Researcher: The target is a transketolase-like pyrimidine-binding domain-containing protein, with this sequence: MMSHTNTQRHNSRARFFQGLIKLAEKDSSIILLTNDVGYSFVEKFAQLYPKQFLNCGIMEQTITGIAAGLALAGKKPYYYSMIPFVIMRNYEQLRNDILLQGLNVKLVAVQGGESYKFLGESHNMVCDDEDIKLLTHLPVDIYIPGEEGDVVEKTVEATYNIQKPAYIRL

The starting antibody Fv, numbered sequentially along each chain, is: VH: EVQLVESGGGLVQPGGSLRLSCAASGFKLTVPSIHWVRQAPGKGLEWVASINVRLDSTSYADSVKGRFTISADTSKNTAYLQMNSLRAEDTAVYYCARSLSILRRSYEFDYWGQGTLVTVSS VL: DIQMTQSPSSLSASVGDRVTITCRASQSIRTDLAWYQQKPGKAPKLLIYSADVLESGVPSRFSGSRSGTDFTLTISSLQPEDFATYYCQQDSSNSATFGQGTKVEIK

A model of the two together, with the target as the first chain:
């Protein structure tokens, strides 16, 4: 049975990327970076704004360096991927090239779904909020918007408008 | 609709205790950080305490350390400020406020409650 | 400890006037500064965060700027509803620190 009354579900990923797509329409300095993972929201962004999208493959250290360079050039990079790829495989580059320098890079991270559990701990967190525990001593603003109320939309707006690094877990 | 509602203010003698409540609606208390900010009559704003439930992290102004305790009950979506050893200088309107960031480097308060008055007088 | 020195402590102005309020930090806080408006008997309302970013729903006559450790709130054309007390607040350290406030009164 198909539902034609499918209300907008409270899905922080979908709502975040809807907001980012709207911003990218009016701001060509927004650059979405990813490491070659198949996400429907990423594909929509890439289709709408191909000049604002970079798929860098499985090169998390290089993606982090590209994001830092883009920020230095006045662009607004968003690095989107799974948590280990956004903050763990690239930790030294993240810490040194972005966070300690206060560069305007937005780190957008998700936890892998059930289909990624078979890849083990290298693709998932070992404990609740491991990502936050790794970042809590670093100069980065941390946002974990839930799905209730306006927190996702407020997070998109607030993090877009600030000129400093932010970590956003969806 | 995001709302914060303080309660529990009143008249108390010096050395006494009082517990303030901040009931949150329209968001989960565990997501943003929650703060108490006070304002003595005719005076400016003074930050008092913060809590982030997810990080099990609290912070206090020097003027209240050891006397005040901030806490939360996630099942009631409510934050609390337990105030002990109250002094006349603690007399103020106490506001609770929300910050979207869960770390201290973005403590801009986007929603505030209406405030609750605490009077410490003999 | 970061101290915020706000000036003037009060000012009188007429509807339509351009109003400027300044706030100085005792050390560098980069752009970690917010401005609040408070009307008598009401809670503060966020106007500006990150030194110059306007909060959603705040009229465009409000603006913020930064020069080193000096921060400025400007109201380009004062309206009747803008008569209030204004506070700056730094959020760069372990604790928030507010300026002492600036009361904007009807001339």
């Amino acid at each position: 049975m198909m539902s034609h009354t499918n209300t907008q579900r409270h899905n922080s990923r979908a709502r975040f990327f809807q907001g980012l797509i709207k911003l990218a329409e009016k701001d060509s300095s927004i650059i979405l970076l990813t490491n070659d993972v198949g996400y429907s929201f990423v594909e929509k962004f890439a289709q709408l704004y191909p000049k604002q999208f970079l798929n860098c493959g499985i090169m998390e250290q290089t993606i982090t360096g590209i994001a830092a360079g883009l920020a230095l050039a006045g662009k607004k990079p968003y690095y989107y991927s799974m948590i280990p790829f956004v903050i763990m495989r690239n930790y030294e580059q993240l810490r040194n090239d972005i966070l300690l320098q206060g560069l305007n890079v937005k780190l957008v991270a998700v936890q892998g779904g059930e289909s990624y559990k078979f890849l083990g701990e290298s693709h998932n967190m070992v404990c609740d909020d491991e990502d936050i525990k790794l970042l809590t001593h670093l100069p980065v603003d941390i946002y974990i918007p839930g799905e209730e109320g306006d927190v996702v939309e407020k997070t998109v707006e607030a993090t877009y408008n600030i000129q400093k690094p932010a970590y956003i877990r969806l | 609709e995001v709302q914060l509602v303080e309660s529990g203010g009143g008249l108390v003698q010096p050395g006494g205790s009082l517990r303030l409540s901040c009931a949150a609606s329209g968001f989960k208390l565990t997501v943003p950080s929650i703060h108490w900010v006070r304002q003595a009559p005719g005076k400016g704003l003074e930050w008092v305490a913060s809590i982030n439930v997810r990080l099990d992290s609290t912070s206090y102004a020097d003027s209240v350390k050891g006397r005040f305790t901030i806490s939360a009950d996630t099942s009631k979506n409510t934050a609390y400020l337990q105030m002990n050893s109250l002094r006349a200088e603690d007399t103020a309107v106490y506001y609770c406020a929300r910050s979207l960031s869960i770390l201290r480097r973005s403590y801009e308060f986007d929603y505030w409650g209406q405030g609750t008055l605490v009077t410490v007088s003999s | 400890d970061i101290q915020m020195t706000q000036s003037p402590s009060s000012l009188s102005a007429s509807v339509g006037d351009r109003v400027t309020i300044t706030c100085r930090a005792s050390q560098s806080i980069r752009t970690d500064l917010a401005w609040y408006q408070q009307k008598p008997g009401k809670a503060p309302k966020l106007l500006i965060y990150s030194a110059d970013v306007l909060e959603s729903g705040v009229p465009s006559r409000f603006s913020g700027s930064r020069s080193g450790t000096d921060f400025t709130l400007t109201i380009s054309s004062l309206q009747p509803e803008d008569f209030a007390t204004y506070y700056c607040q730094q959020d760069s350290s372990n604790s928030a620190t507010f300026g002492q406030g600036t009361k904007v009164e009807i001339k």

Modeller: All structures and binding effects here are computed, not measured.

Researcher: What's the predicted effect of heavy-chain L103H with light-chain D32L?

Modeller: Neutral. In CDR-H3, Leu103 rests against target Ile142. Histidine keeps that contact and adds hydrogen bonds to the backbone of target Thr136, Leu138 and Val140. In CDR-L1, leucine replaces Asp32's salt bridge to target Lys164 with simple packing. Gain and loss may cancel, and the starting design remains the parent.

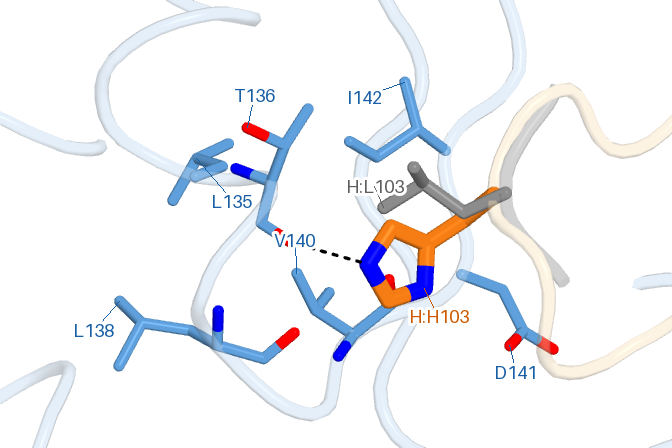
Heavy-chain L103H near target Thr136, Leu138, Val140 and Ile142, with the old side chain gray, the new one orange and target residues blue. These views use one predicted model apiece and draw its polar contacts as dashes; the text goes by what most predictions agree on, which may be fewer bonds.

Researcher: Were the binder to carry heavy-chain L100P, L103F and R105K, how would it fare against the parent?

Modeller: Likely far worse. The variant has no reliable predicted pose, so its contacts are unknown. In the parent, Leu100 lies against target Tyr143 and Lys154, and Arg105 against Pro139 and Asp141. Proline might distort CDR-H3, but no single substitution can be blamed.

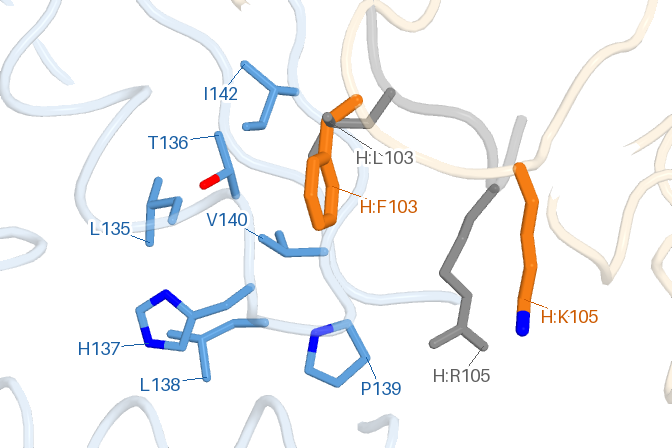
Heavy-chain L103F and R105K near target Thr136, Pro139 and Ile142.

Researcher: Do heavy-chain S101A and light-chain Y49S weaken the interaction?

Modeller: Yes, sharply, in the prediction, and no convincing complex emerges. Alanine removes a hydroxyl beside target Tyr143, while serine removes the framework ring that covers target Ala158 and Ile162. Either loss could matter.

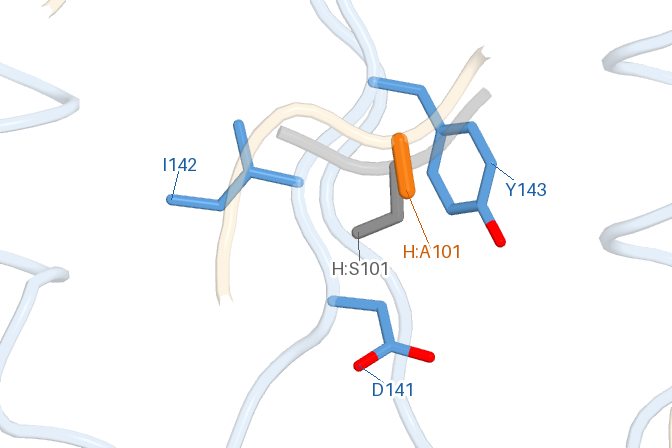
Heavy-chain S101A beside target Ile142 and Tyr143.

Researcher: What's the expected effect of heavy-chain L100F and I102P with light-chain S56Y?

Modeller: Strongly negative, with the binding position left uncertain. The parent's Ile102 forms a backbone hydrogen bond with Ile142 in a target strand. Proline lacks an amide hydrogen and could disrupt that pairing. The new rings also add bulk near target Tyr143 and Glu157, so the cause is unresolved.

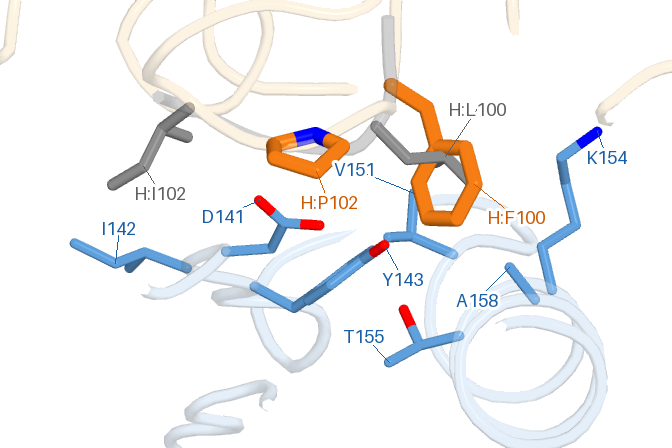
Heavy-chain L100F and I102P near target Ile142, Tyr143 and Lys154.

Researcher: How would a variant with heavy-chain F27Y and L103N and light-chain Y49G fare?

Modeller: Likely far worse, and it cannot be placed with confidence. Phe27 only grazes the target, but the other substitutions remove hydrophobic side chains from target Ile142, Ala158 and Ile162, a plausible cost.

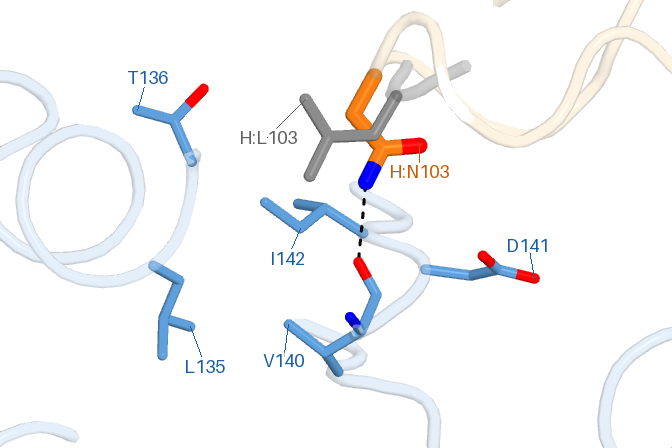
Heavy-chain L103N near target Thr136 and Ile142.

Researcher: Do heavy-chain L103H and R104G weaken the interaction?

Modeller: No, it is predicted to tighten, and this variant becomes the parent. Beyond leucine's packing on target Ile142, His103 hydrogen-bonds to the backbone of Thr136 and Leu138, and its own backbone pairs with Ile142. Arg104 has no stable contact, and Gly104 merely brushes target Val140 and Asp141. Glycine may help the loop settle, and light-chain Asp32 is retained this time, but neither substitution is tested alone.

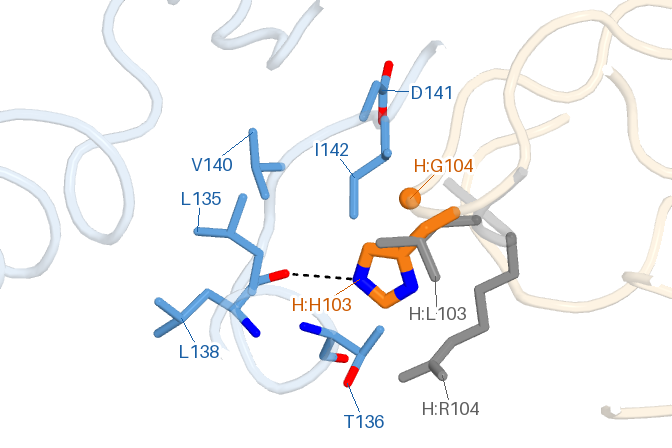
Heavy-chain L103H and R104G near target Thr136, Leu138, Asp141 and Ile142.

Researcher: What's the predicted effect of heavy-chain R54Y and R98E with light-chain D32W?

Modeller: Strongly negative, without a trustworthy pose. The three original residues form salt bridges with target Asp129, Asp150 and Lys164, respectively. All three charge pairs are removed, and Glu98 could repel Asp150.

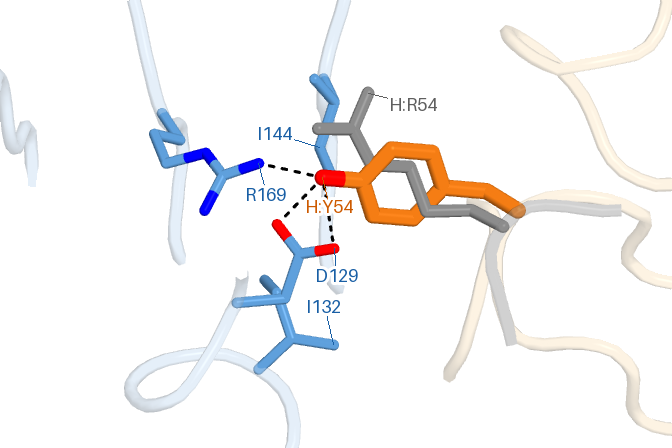
Heavy-chain R54Y near target Asp129, Ile144 and Arg169.

Researcher: Were the binder to carry heavy-chain R54W and light-chain V53H, how would it compare?

Modeller: Likely far worse than the parent. In CDR-H2, tryptophan lies against target Asp128, Ile144 and Arg169, but gives up arginine's salt bridge to Asp129. Neighbouring Leu55 loses contact with target Thr136. In CDR-L2, His53 keeps valine's contact with target Asn161 and adds a backbone hydrogen bond. The charge pair may be worth more than these additions.

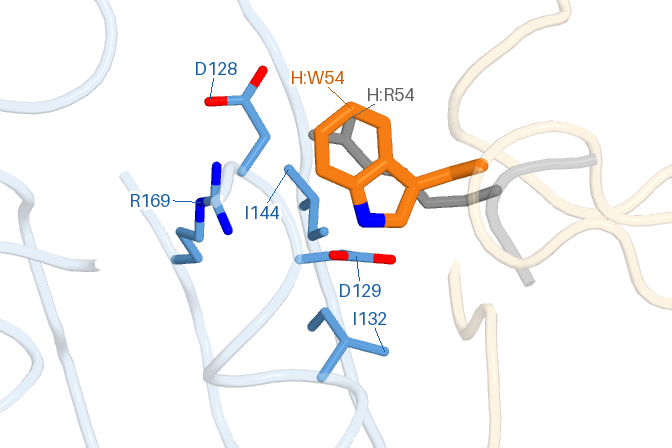
Heavy-chain R54W near target Asp128, Asp129, Ile144 and Arg169.

Researcher: Do heavy-chain V31K and S106T with light-chain Y49W weaken the interaction?

Modeller: Yes, the predicted loss is large, and no dependable pose results. In the parent, Val31 touches target Pro145 and Val151, Ser106 hydrogen-bonds to Asp141 and Lys164, and Tyr49 to Asn161. Each replacement is larger, so crowding is possible.

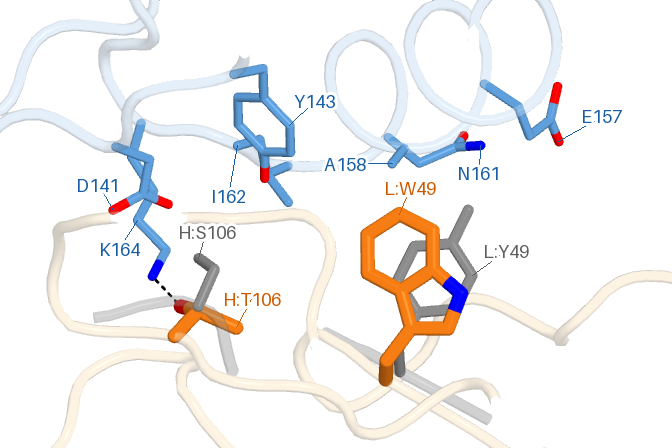
Light-chain Y49W and heavy-chain S106T near target Asp141, Ala158, Asn161 and Lys164.

Researcher: What's the modelled effect of heavy-chain V31S and R105G?

Modeller: Positive, making this the new parent. Both positions actually lose contact. In CDR-H1, Ser31 only skims target Pro145, where valine packs, and Gly105 lacks arginine's backbone hydrogen bond to target Asp141. However, heavy-chain Ser106 now meets target Ile162, and Tyr107 hydrogen-bonds to Lys154. A more flexible CDR-H3 may let these neighbours seat better.

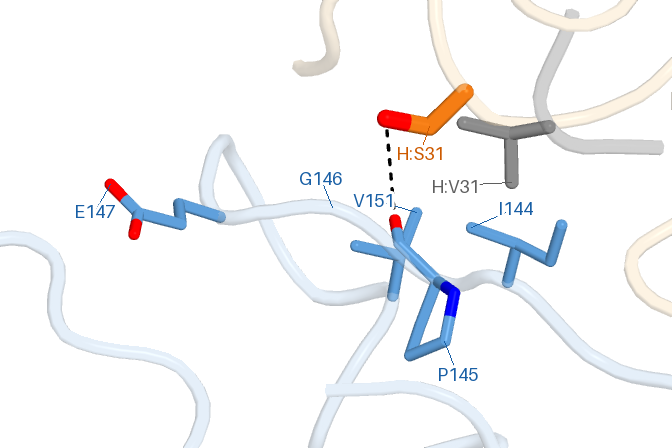
Heavy-chain V31S near target Ile144, Pro145, Gly146 and Val151.

Researcher: How would the binder fare with heavy-chain K28V and D110S?

Modeller: Likely worse. Val28 scarcely reaches target Glu148, which lysine lies against, and Ser110 loses aspartate's salt bridge to target Lys154. The bridge from heavy-chain Arg98 to target Asp150 also disappears, along with packing on Val151 and Ile162. This suggests that complementary charges help anchor the region.

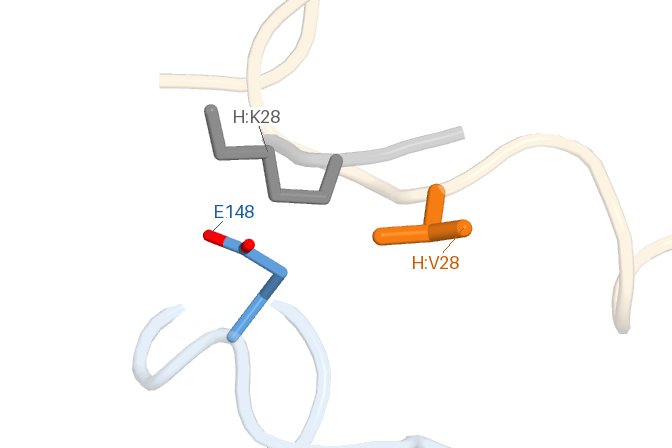
Heavy-chain K28V beside target Glu148.

Researcher: Do heavy-chain I102L and light-chain D32N weaken the interaction?

Modeller: No, predicted binding is essentially unaffected, so the parent stays. Leu102 preserves the backbone bond to target Ile142 and the packing on Ile142 and Ile144. Asn32 holds target Lys164 through a hydrogen bond instead of a salt bridge. Light-chain Tyr49 lets go of target Asn161, while Ser50 gains contact with Ile162.

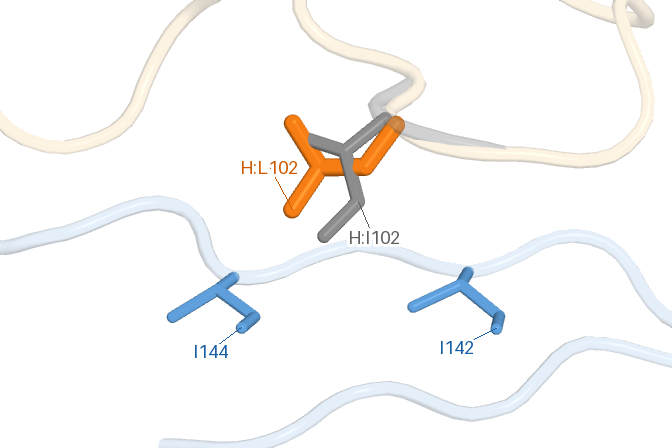
Heavy-chain I102L beside target Ile142 and Ile144.

Researcher: What's the expected effect of heavy-chain I102M, H103R and S106M?

Modeller: Negative. Met102 keeps the backbone bond but no longer packs against target Ile142. Arg103 hydrogen-bonds to the backbone of target Thr136 and Leu138, yet loses histidine's backbone pairing with Ile142. Met106 gives up serine's hydrogen bond to target Lys164 and its contact with Ile162. Together these probably loosen the loop's grip.

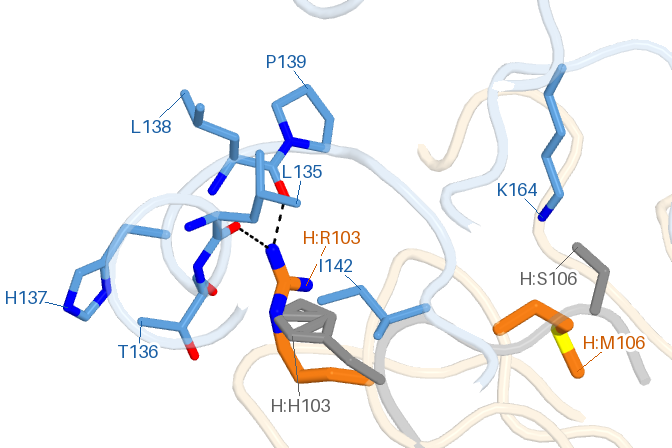
Heavy-chain H103R and S106M near target Thr136, Leu138, Ile142 and Lys164.

Researcher: Were the binder to carry heavy-chain L100V and Y107Q, how would it fare?

Modeller: Likely on par with the parent, which is kept. Val100 still touches target Tyr143 and Val151, though not Lys154. Gln107 loses tyrosine's contacts with target Lys154 and Ala158, and packing on Ile162 fades, while heavy-chain Ser31 picks up target Val151. The lost contacts appear dispensable here.

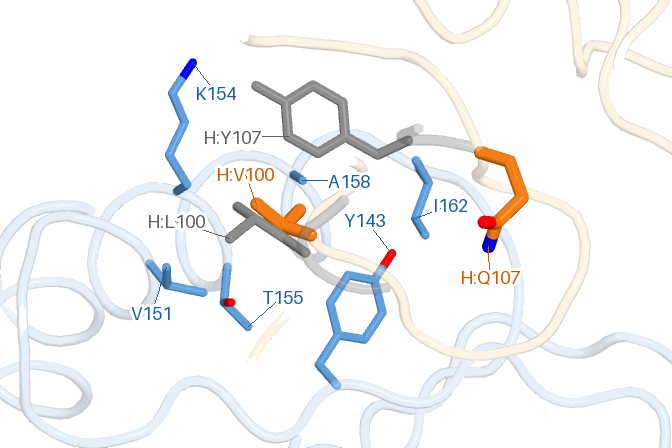
Heavy-chain L100V and Y107Q near target Tyr143, Val151, Lys154 and Ala158.

Researcher: Do heavy-chain P32V, L55I and S101T weaken the interaction?

Modeller: No, it is predicted to tighten, and all three are kept. Thr101 adds a hydrogen bond to serine's packing on target Tyr143. Ile55 touches target Ile132 as leucine does, and Val32, like proline, only grazes Val151. Heavy-chain Ser31 gains a hydrogen bond to the backbone of target Gly146, while Tyr107 loses its contacts and Ser106 leaves Ile162. The new bonds may explain the gain, but the substitutions are not separated.

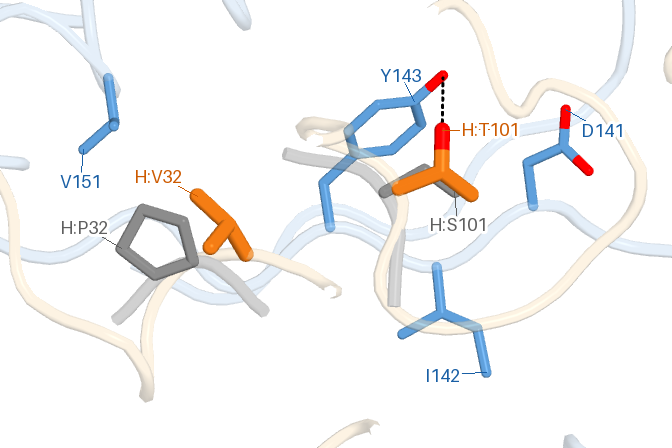
Heavy-chain S101T and P32V near target Tyr143 and Val151.

Researcher: Which design is best overall?

Modeller: That variant, carrying heavy-chain V31S, P32V, L55I, S101T, L103H, R104G and R105G. It has a confident modelled interface and is predicted to bind far better than the start. Its sequence is: VH: EVQLVESGGGLVQPGGSLRLSCAASGFKLTSVSIHWVRQAPGKGLEWVASINVRIDSTSYADSVKGRFTISADTSKNTAYLQMNSLRAEDTAVYYCARSLTIHGGSYEFDYWGQGTLVTVSS VL: DIQMTQSPSSLSASVGDRVTITCRASQSIRTDLAWYQQKPGKAPKLLIYSADVLESGVPSRFSGSRSGTDFTLTISSLQPEDFATYYCQQDSSNSATFGQGTKVEIK

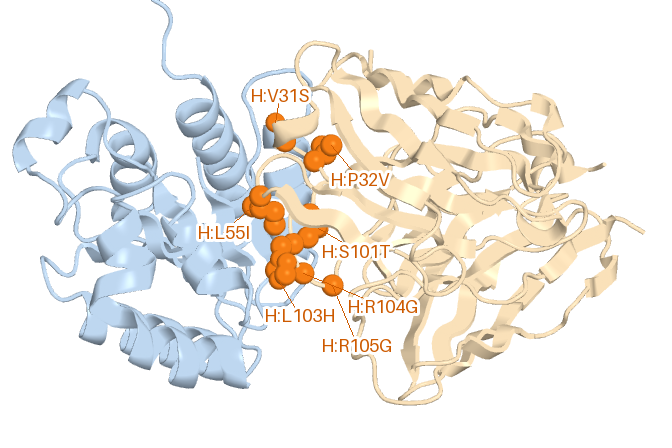
The final complex, with the target pale blue, the binder pale orange and side chains that differ from the start as orange spheres.

Researcher: What does this target want from a binder?

Modeller: The predictions favor a CDR-H3 that pairs with the target strand from Asp141 to Tyr143. On the heavy chain, that means leucine or valine at 100, threonine at 101, isoleucine or leucine at 102, and histidine at 103 reaching the backbone of target Thr136. Glycines suit 104 and 105, and small hydroxyl side chains suit 31 and 106.

Around that core, they favor matched charges: heavy-chain Lys28, Arg54 and Arg98 against target Glu148, Asp129 and Asp150, and heavy-chain Asp110 and light-chain Glu55 against target Lys154. Light-chain Tyr49 covers target Ala158, Asn161 and Ile162, while light-chain 32 accepts aspartate or asparagine beside target Lys164.

They disfavor proline at heavy-chain 100 or 102, aromatics replacing heavy-chain Arg54, larger residues at heavy-chain 106, stripping the heavy chain's charge pairs and replacing light-chain Tyr49. These cautions are inferences, since every variant combines several substitutions.